Student: A lone histidine sits among the helices of this site on ribonuclease VapC from an Acidimicrobiia bacterium. The binder is a nanobody, and both chains are numbered sequentially.

Target: MILADTSAWMEYDRGTDSPAHRKLVELIAEGGQNVAVTEPVLMEVLGGANDDQNHQRLYNLLTSLSWLAMNPAADFEGAARINRVCRTSGVAAPGYIVCMIANIAMRTESEILTADQDFHRVAELFPLKFAAMP

Starting binder: QVQLVESGGGSVQAGGSLRLSCAASGSISRILVMGWYRQAPGKQRELVAAIVDNGSTYYADFVKGRFTISRDNAKNTVYLQMNSLKPEDTAVYYCKARVTLWGRIIGGDDYWGQGTQVTVSS

Folding the sequences together gives this model.
Amino acid sequence: MILADTSAWMEYDRGTDSPAHRKLVELIAEGGQNVAVTEPVLMEVLGGANDDQNHQRLYNLLTSLSWLAMNPAADFEGAARINRVCRTSGVAAPGYIVCMIANIAMRTESEILTADQDFHRVAELFPLKFAAMP
Amino acid sequence: QVQLVESGGGSVQAGGSLRLSCAASGSISRILVMGWYRQAPGKQRELVAAIVDNGSTYYADFVKGRFTISRDNAKNTVYLQMNSLKPEDTAVYYCKARVTLWGRIIGGDDYWGQGTQVTVSS
């Protein structure tokens, strides 16, 4: 399963022709079953919408994909651990939402699809895996 | 509670044309993507063409402009116009859709048609 983060969906929605955009186009054309969304990604993508029409379009797209449900007991604690370990190990700590998405990906044995370098900082210290991009 | 019904398969000589149809019915709220896959004997099932909710179309490289996918949103139906058919196009063609059911807020499900045989003789 590939978990696409907020930055990847922003590339897709804007049509930037970046590696993340092209990978999402491929995954959706192949049927959309191998790409997933999770609650923090949905929240951030919808929070970036410019109006209610764009919000509804993004909502419909993201809720039609596979779903990796957040586990509050595991994912809040895991995000806190990832942030603390990065900070105390001399790695610039990513924000808590990035840490939560990374924890969800590792807990669900999923690969991250992202255009955000913050995930690579997490991967310096944790077994976070990345989707191949064209 | 979704059914995909395929039609339009059959036998044709090389260079001929066929038009496949796939109608989706049931408790459908949204369809993200509909597409056509094919499976020849002894081969894995492969994507032929897909059409996404936003109208974007995608084709496998082996199509080379010979096939056209289209959609009638009012009927939840997709069509595959297959021109300049070759013997290597002989396969079972399957319709697939990713559908969100009425009453579901989150998550889509995959549905497959039963397949329709296309046979291209030389």

What surrounds that histidine?

Tutor: Besides H21, the target's helices present a stretch from V25 to E30 and another from Q56 to S64, while G31, G32, Q33 and L65 lie in loops. Every structure and binding change here is computed, with no measurement to confirm it.

Student: After mutating the binder's R to W at position 98, in CDR3, does predicted binding go down?

Tutor: No, it is predicted to go up, and this mutant becomes the working design. R98 lies against the target's G32 and Q33 and hydrogen-bonds to S66 and the S64 backbone. Tryptophan gives up the S66 bond, keeps the rest and adds G31. Glycines leave backbone exposed, which probably suits a broad, flat ring.

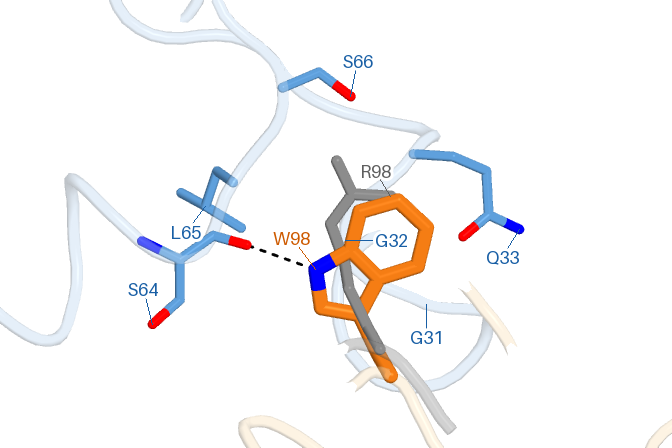
R to W at position 98 near target G31, G32, Q33 and S64, with the old side chain gray, the new one orange and target residues blue. Dashes in these pictures mark polar contacts in a single prediction; the description keeps to bonds found in a majority of the models.

Student: True or false: N to K at position 54, in CDR2, is expected to cost some binding.

Tutor: True, a large loss is predicted, so N54 stays. The asparagine only grazes the target's Y12, yet the lysine mutant has no reliable pose. A longer, positive side chain may sit poorly near the target's R57.

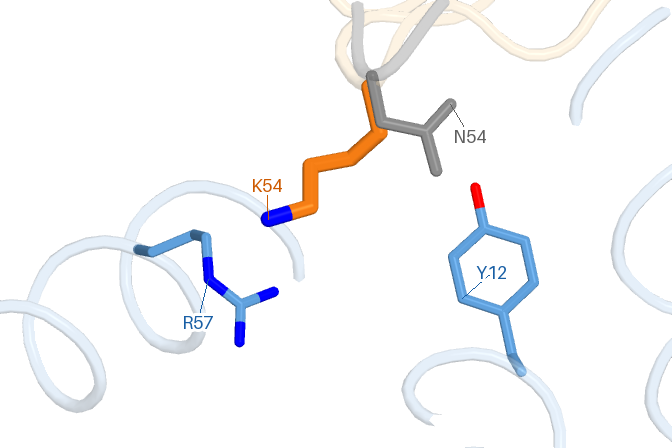
N to K at position 54, overlaid on the earlier pose beside target Y12 and R57.

Student: With W to D at position 98, is the binder predicted to hold more tightly or more loosely than the working design?

Tutor: Far more loosely, by prediction, and W98 remains. Its contacts with target G31 through Q33 and the S64 backbone give way to an uncertain pose. Aspartate is probably too short to cover what arginine and tryptophan both reach, and its charge is costly to bury.

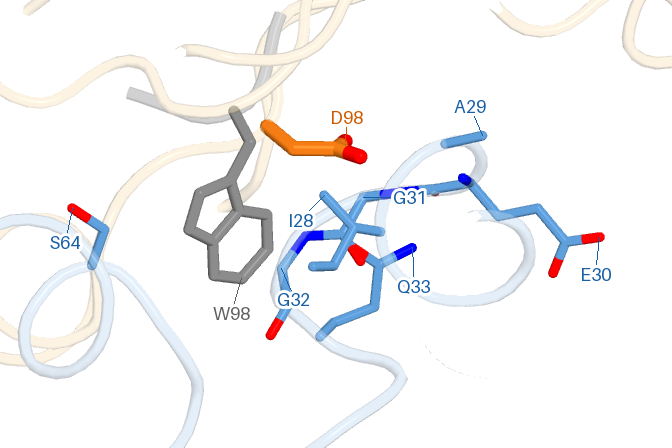
W to D at position 98, overlaid on the earlier pose near target I28 through Q33 and S64.

Student: Does Y to H at position 58, in CDR2, improve computed binding, or is it a liability?

Tutor: Neither; it is predicted to be neutral, and we keep Y58. Both rings rest on the target's A29, although the binder's L47 loses its own contact there. Either ring seems able to cover that small methyl group.

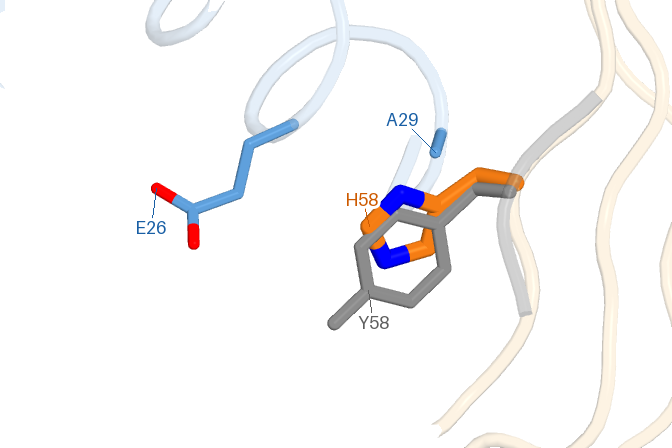
Y to H at position 58, with target E26 and A29.

Student: Would G to Y at position 107, in CDR3, make predicted binding weaker or stronger?

Tutor: Much weaker, the prediction says, so glycine stays. The G107 backbone hydrogen-bonds to the backbone of target T63, whereas the mutant cannot be placed with confidence. Such a close approach may leave little room for a ring.

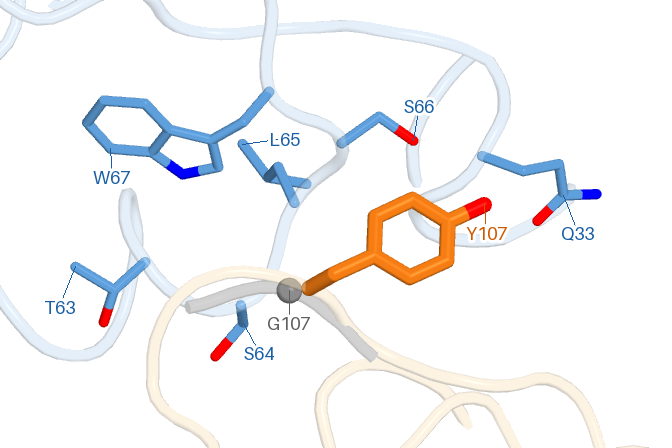
G to Y at position 107, overlaid on the earlier pose near target Q33 and T63 through W67.

Student: After V to Y at position 33, in CDR1, together with I to V at position 106, in CDR3, does modelled binding drop?

Tutor: Yes, the predicted drop is steep, and neither is kept. V33 brushes target I28, A29 and G31, and I106 rests on target T63 and W67; the mutant has no dependable pose. Tyrosine might crowd the helix, but this pair cannot tell us which mutation is responsible.

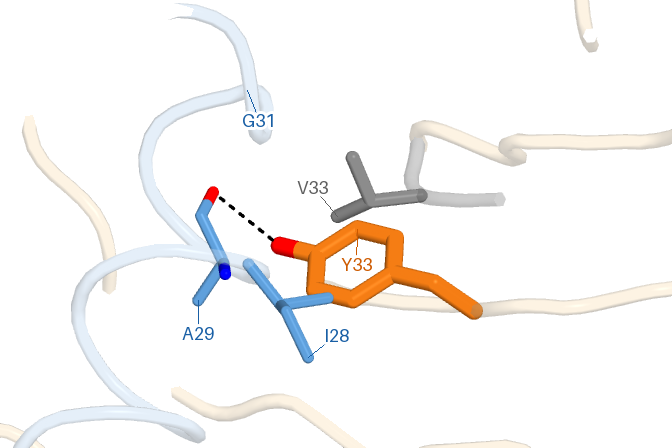
V to Y at position 33, with target I28, A29 and G31.

Student: True or false: G to L at position 108, in CDR3, is expected to lose binding.

Tutor: True, the prediction is weaker, so it is set aside. Glycine scarcely meets target S64, while leucine presses against it. The binder's W98 also gains target I28, and its I105 gains hydrogen bonds involving backbone with target Q56 and N60. These added contacts do not explain the loss.

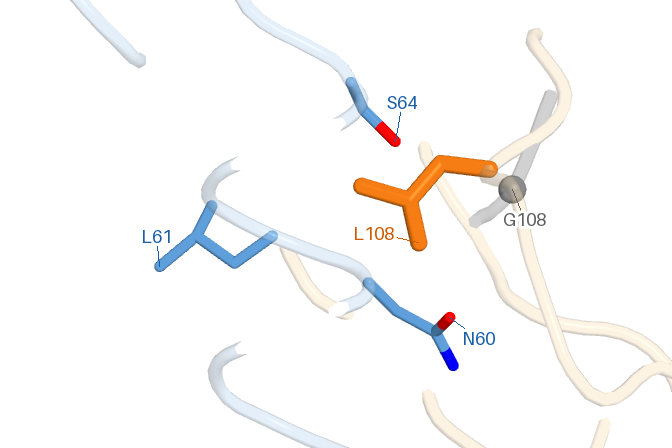
G to L at position 108 near target N60, L61 and S64, with the old binder overlaid on the new pose.

Student: Is the mutant with D to Y at position 110, in CDR3, predicted to bind more tightly or more loosely?

Tutor: More loosely in the model, so D110 is retained. It makes only glancing contact with target Q33, and the tyrosine mutant has no trustworthy pose. So faint a contact explains little; the aspartate may help shape its own loop.

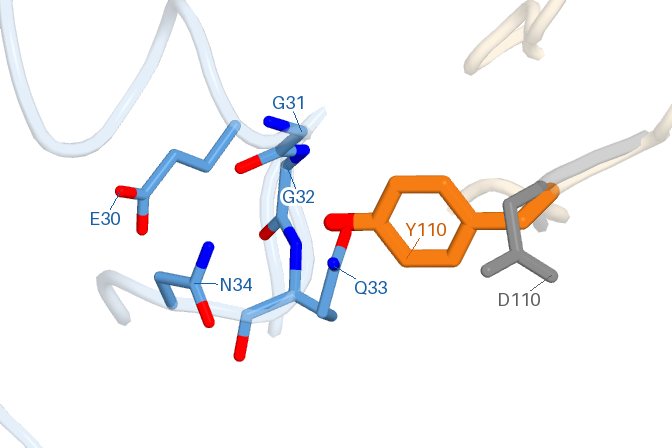
D to Y at position 110, overlaid on the earlier pose near target E30 through N34.

Student: Is G to A at position 108 an improvement or a liability?

Tutor: A predicted improvement, and A108 joins the working design. Like glycine, it only skims target S64, so no new contact accounts for the gain. A methyl group may steady the loop without demanding the room leucine needs.

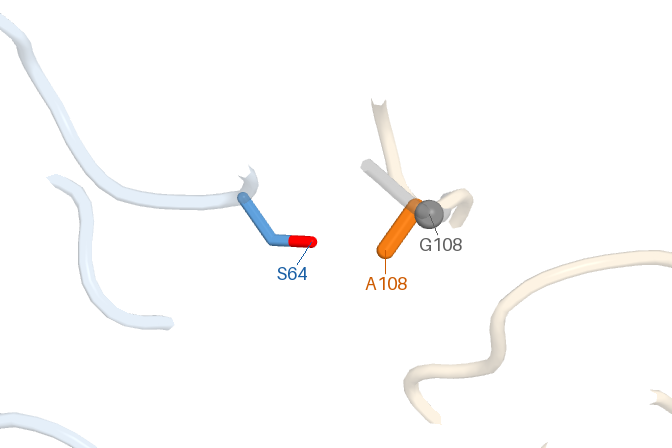
G to A at position 108 beside target S64, with the old binder overlaid on the new pose.

Student: Would I to Y at position 105, in CDR3, make computed binding weaker or stronger?

Tutor: Probably neither; the predictions are roughly equal, and I105 stays. Isoleucine lightly touches target Y59 and N60, and tyrosine makes no lasting contact. Those light touches appear dispensable.

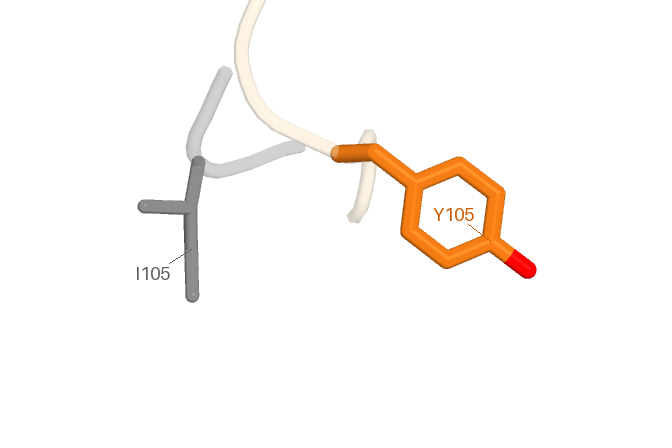
I to Y at position 105, with the old binder overlaid on the new pose and no target residue close enough to draw.

Student: After V to A at position 33, does modelled binding fall?

Tutor: No, it is predicted to rise, and A33 is carried forward. In the working design, valine sits against target I28 and A29; alanine keeps only I28. Meanwhile the binder's W98 reaches I28, and its K96 hydrogen-bonds to the backbone of target E30. The smaller side chain plausibly lets its neighbors settle closer.

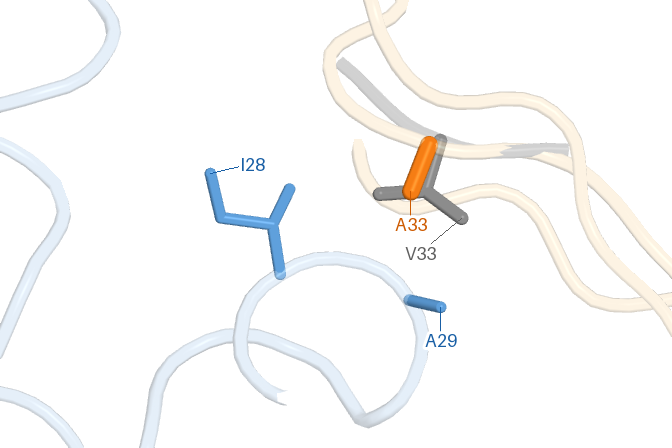
V to A at position 33, with target I28 and A29.

Student: True or false: I to T at position 105 is predicted to cost binding.

Tutor: True, the computed loss is large, and isoleucine remains. It has just a faint contact with target Y59, yet threonine leaves the pose unresolved. With tyrosine tolerated here, the contacts offer no good explanation.

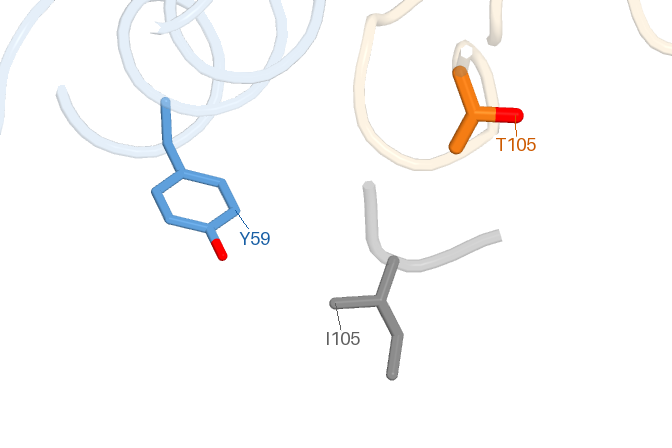
I to T at position 105, overlaid on the earlier pose beside target Y59.

Student: Is the mutant with A to N at position 108 expected to bind more tightly or more loosely?

Tutor: Much more loosely, according to the prediction, so we keep A108. Its light contact with target S64 gives way to an unreliable pose. Since polar asparagine and nonpolar leucine both fare poorly, size is the likelier problem.

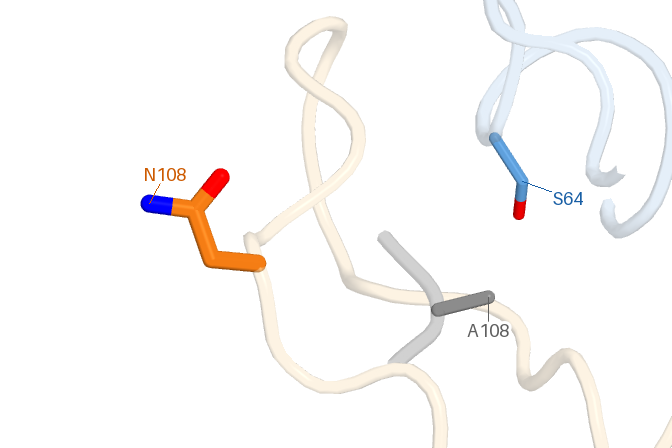
A to N at position 108, overlaid on the earlier pose beside target S64.

Student: Do T to V at position 100 and I to N at position 106, both in CDR3, help or hurt?

Tutor: Together they improve predicted binding, and both enter the working design. T100 grazes target S64, whereas valine, similar in shape but nonpolar, settles against target N60. I106 rests on target T63, whereas asparagine only brushes T63 and Y59. The binder's R30 gains a hydrogen bond to N60 and escapes the like charge of target R57, though K96 loses its bond to target E30. This mutant alone cannot divide the credit.

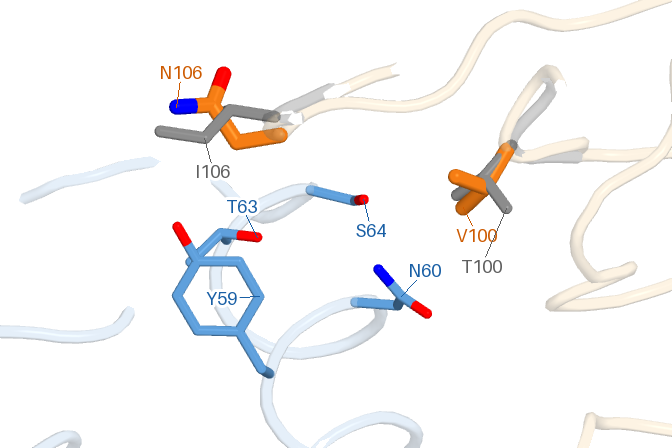
T to V at position 100 and I to N at position 106, with target Y59, N60, T63 and S64.

Student: Would T to Y at position 57, in CDR2, plus G to Y at position 107 make predicted binding weaker or stronger?

Tutor: Weaker, as modelled, and both are dropped. Either residue at 57 merely skims target V25, while Y107 loses glycine's light contacts with target T63 and S64. The binder's R30 leaves target N60 and again approaches the positive R57. The earlier result makes Y107 the suspect, but Y57 is not tested alone.

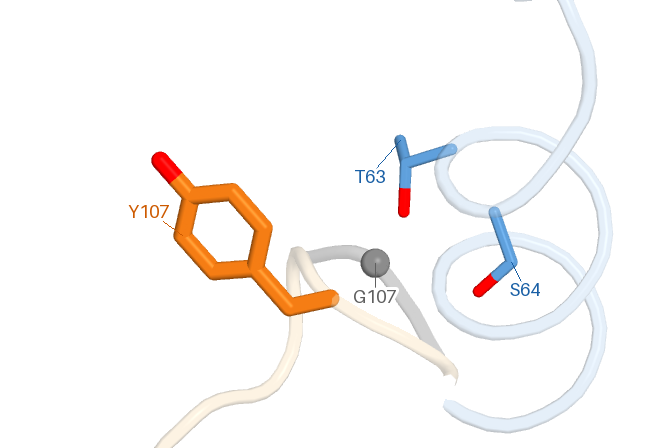
G to Y at position 107, with target T63 and S64.

Student: After I to T at position 105 with N to I at position 106, does computed binding go down?

Tutor: No, it stays level in the prediction, and the working design is unchanged. T105 lightly touches target T63 as well as Y59, I106 rests on T63 again, and the binder's W98 loses target L65. This mutant differs from the earlier T105 mutant only by V100, so the cost of threonine seems to depend on the rest of the loop.

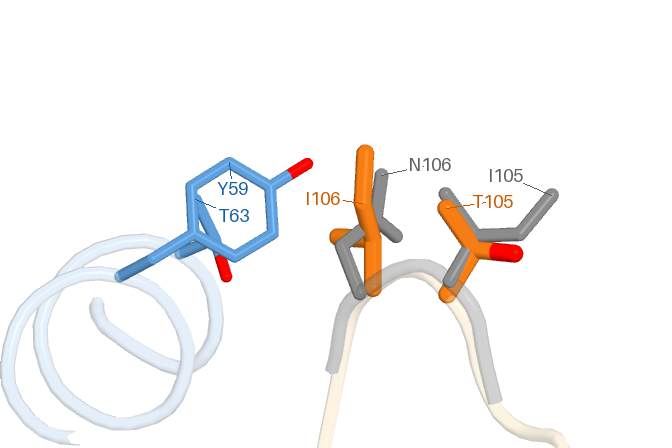
I to T at position 105 and N to I at position 106, with target Y59 and T63.

Student: True or false: N to I at position 106, on its own, is expected to cost binding.

Tutor: False; predicted binding is retained, with no gain to displace N106. Isoleucine trades light contacts with target Y59 and T63 for firmer packing on T63, while W98 again loses L65. Since either residue serves at 106, V100 probably supplies the earlier pair's gain.

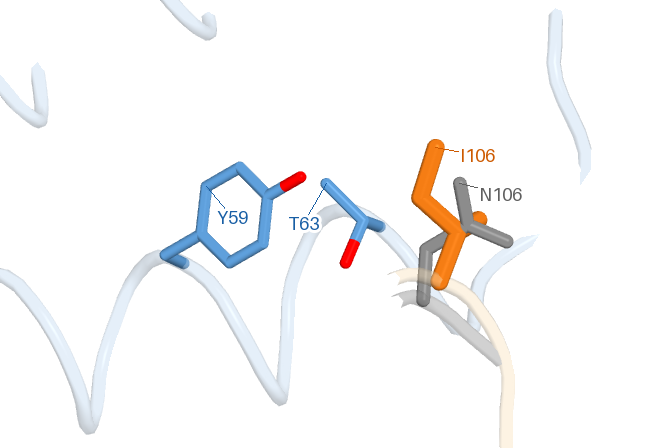
N to I at position 106, with target Y59 and T63.

Student: Which design comes out best overall?

Tutor: The one carrying A33, W98, V100, N106 and A108. It is predicted to bind far better than the start, with a confidently modelled interface.

Final binder: QVQLVESGGGSVQAGGSLRLSCAASGSISRILAMGWYRQAPGKQRELVAAIVDNGSTYYADFVKGRFTISRDNAKNTVYLQMNSLKPEDTAVYYCKAWVVLWGRINGADDYWGQGTQVTVSS

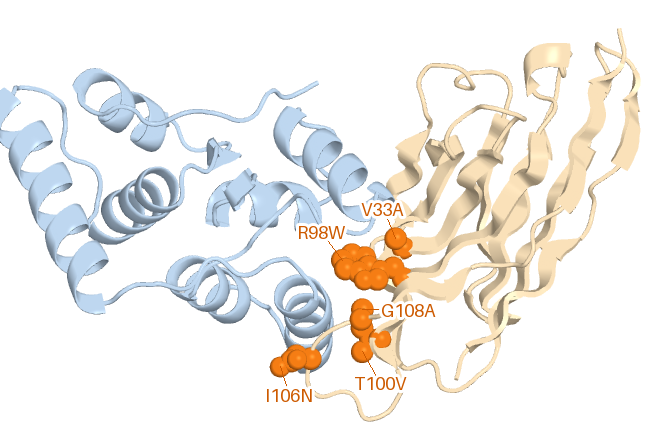
The whole final complex, with the target pale blue, the binder pale orange and side chains that differ from the start as orange spheres.

Student: What does this target want from a binder?

Tutor: The predictions favor a broad aromatic residue at binder position 98, covering target I28, G31, G32, S64 and L65. They favor alanine at 33 against I28, alanine at 108, and probably nonpolar valine at 100 against target N60, which the binder's R30 also hydrogen-bonds.

In the final model, the binder's L47, A50, V52 and Y58 gather around target A29, with histidine an acceptable ring at 58. The binder's D53 forms a salt bridge with target R57, its N54 bonds to the backbone of target Y12, and its S56 bonds to the target's lone histidine, H21. Of those last three, only N54 is tested by mutation.

The predictions argue against aspartate at 98, lysine at 54, tyrosine at 107 or 110, leucine or asparagine at 108, and possibly bulk at 33. Position 106 accepts isoleucine or asparagine, while threonine at 105 depends on context. Overall, they favor one large ring over the target's glycine loop, with small side chains at 33, 107 and 108.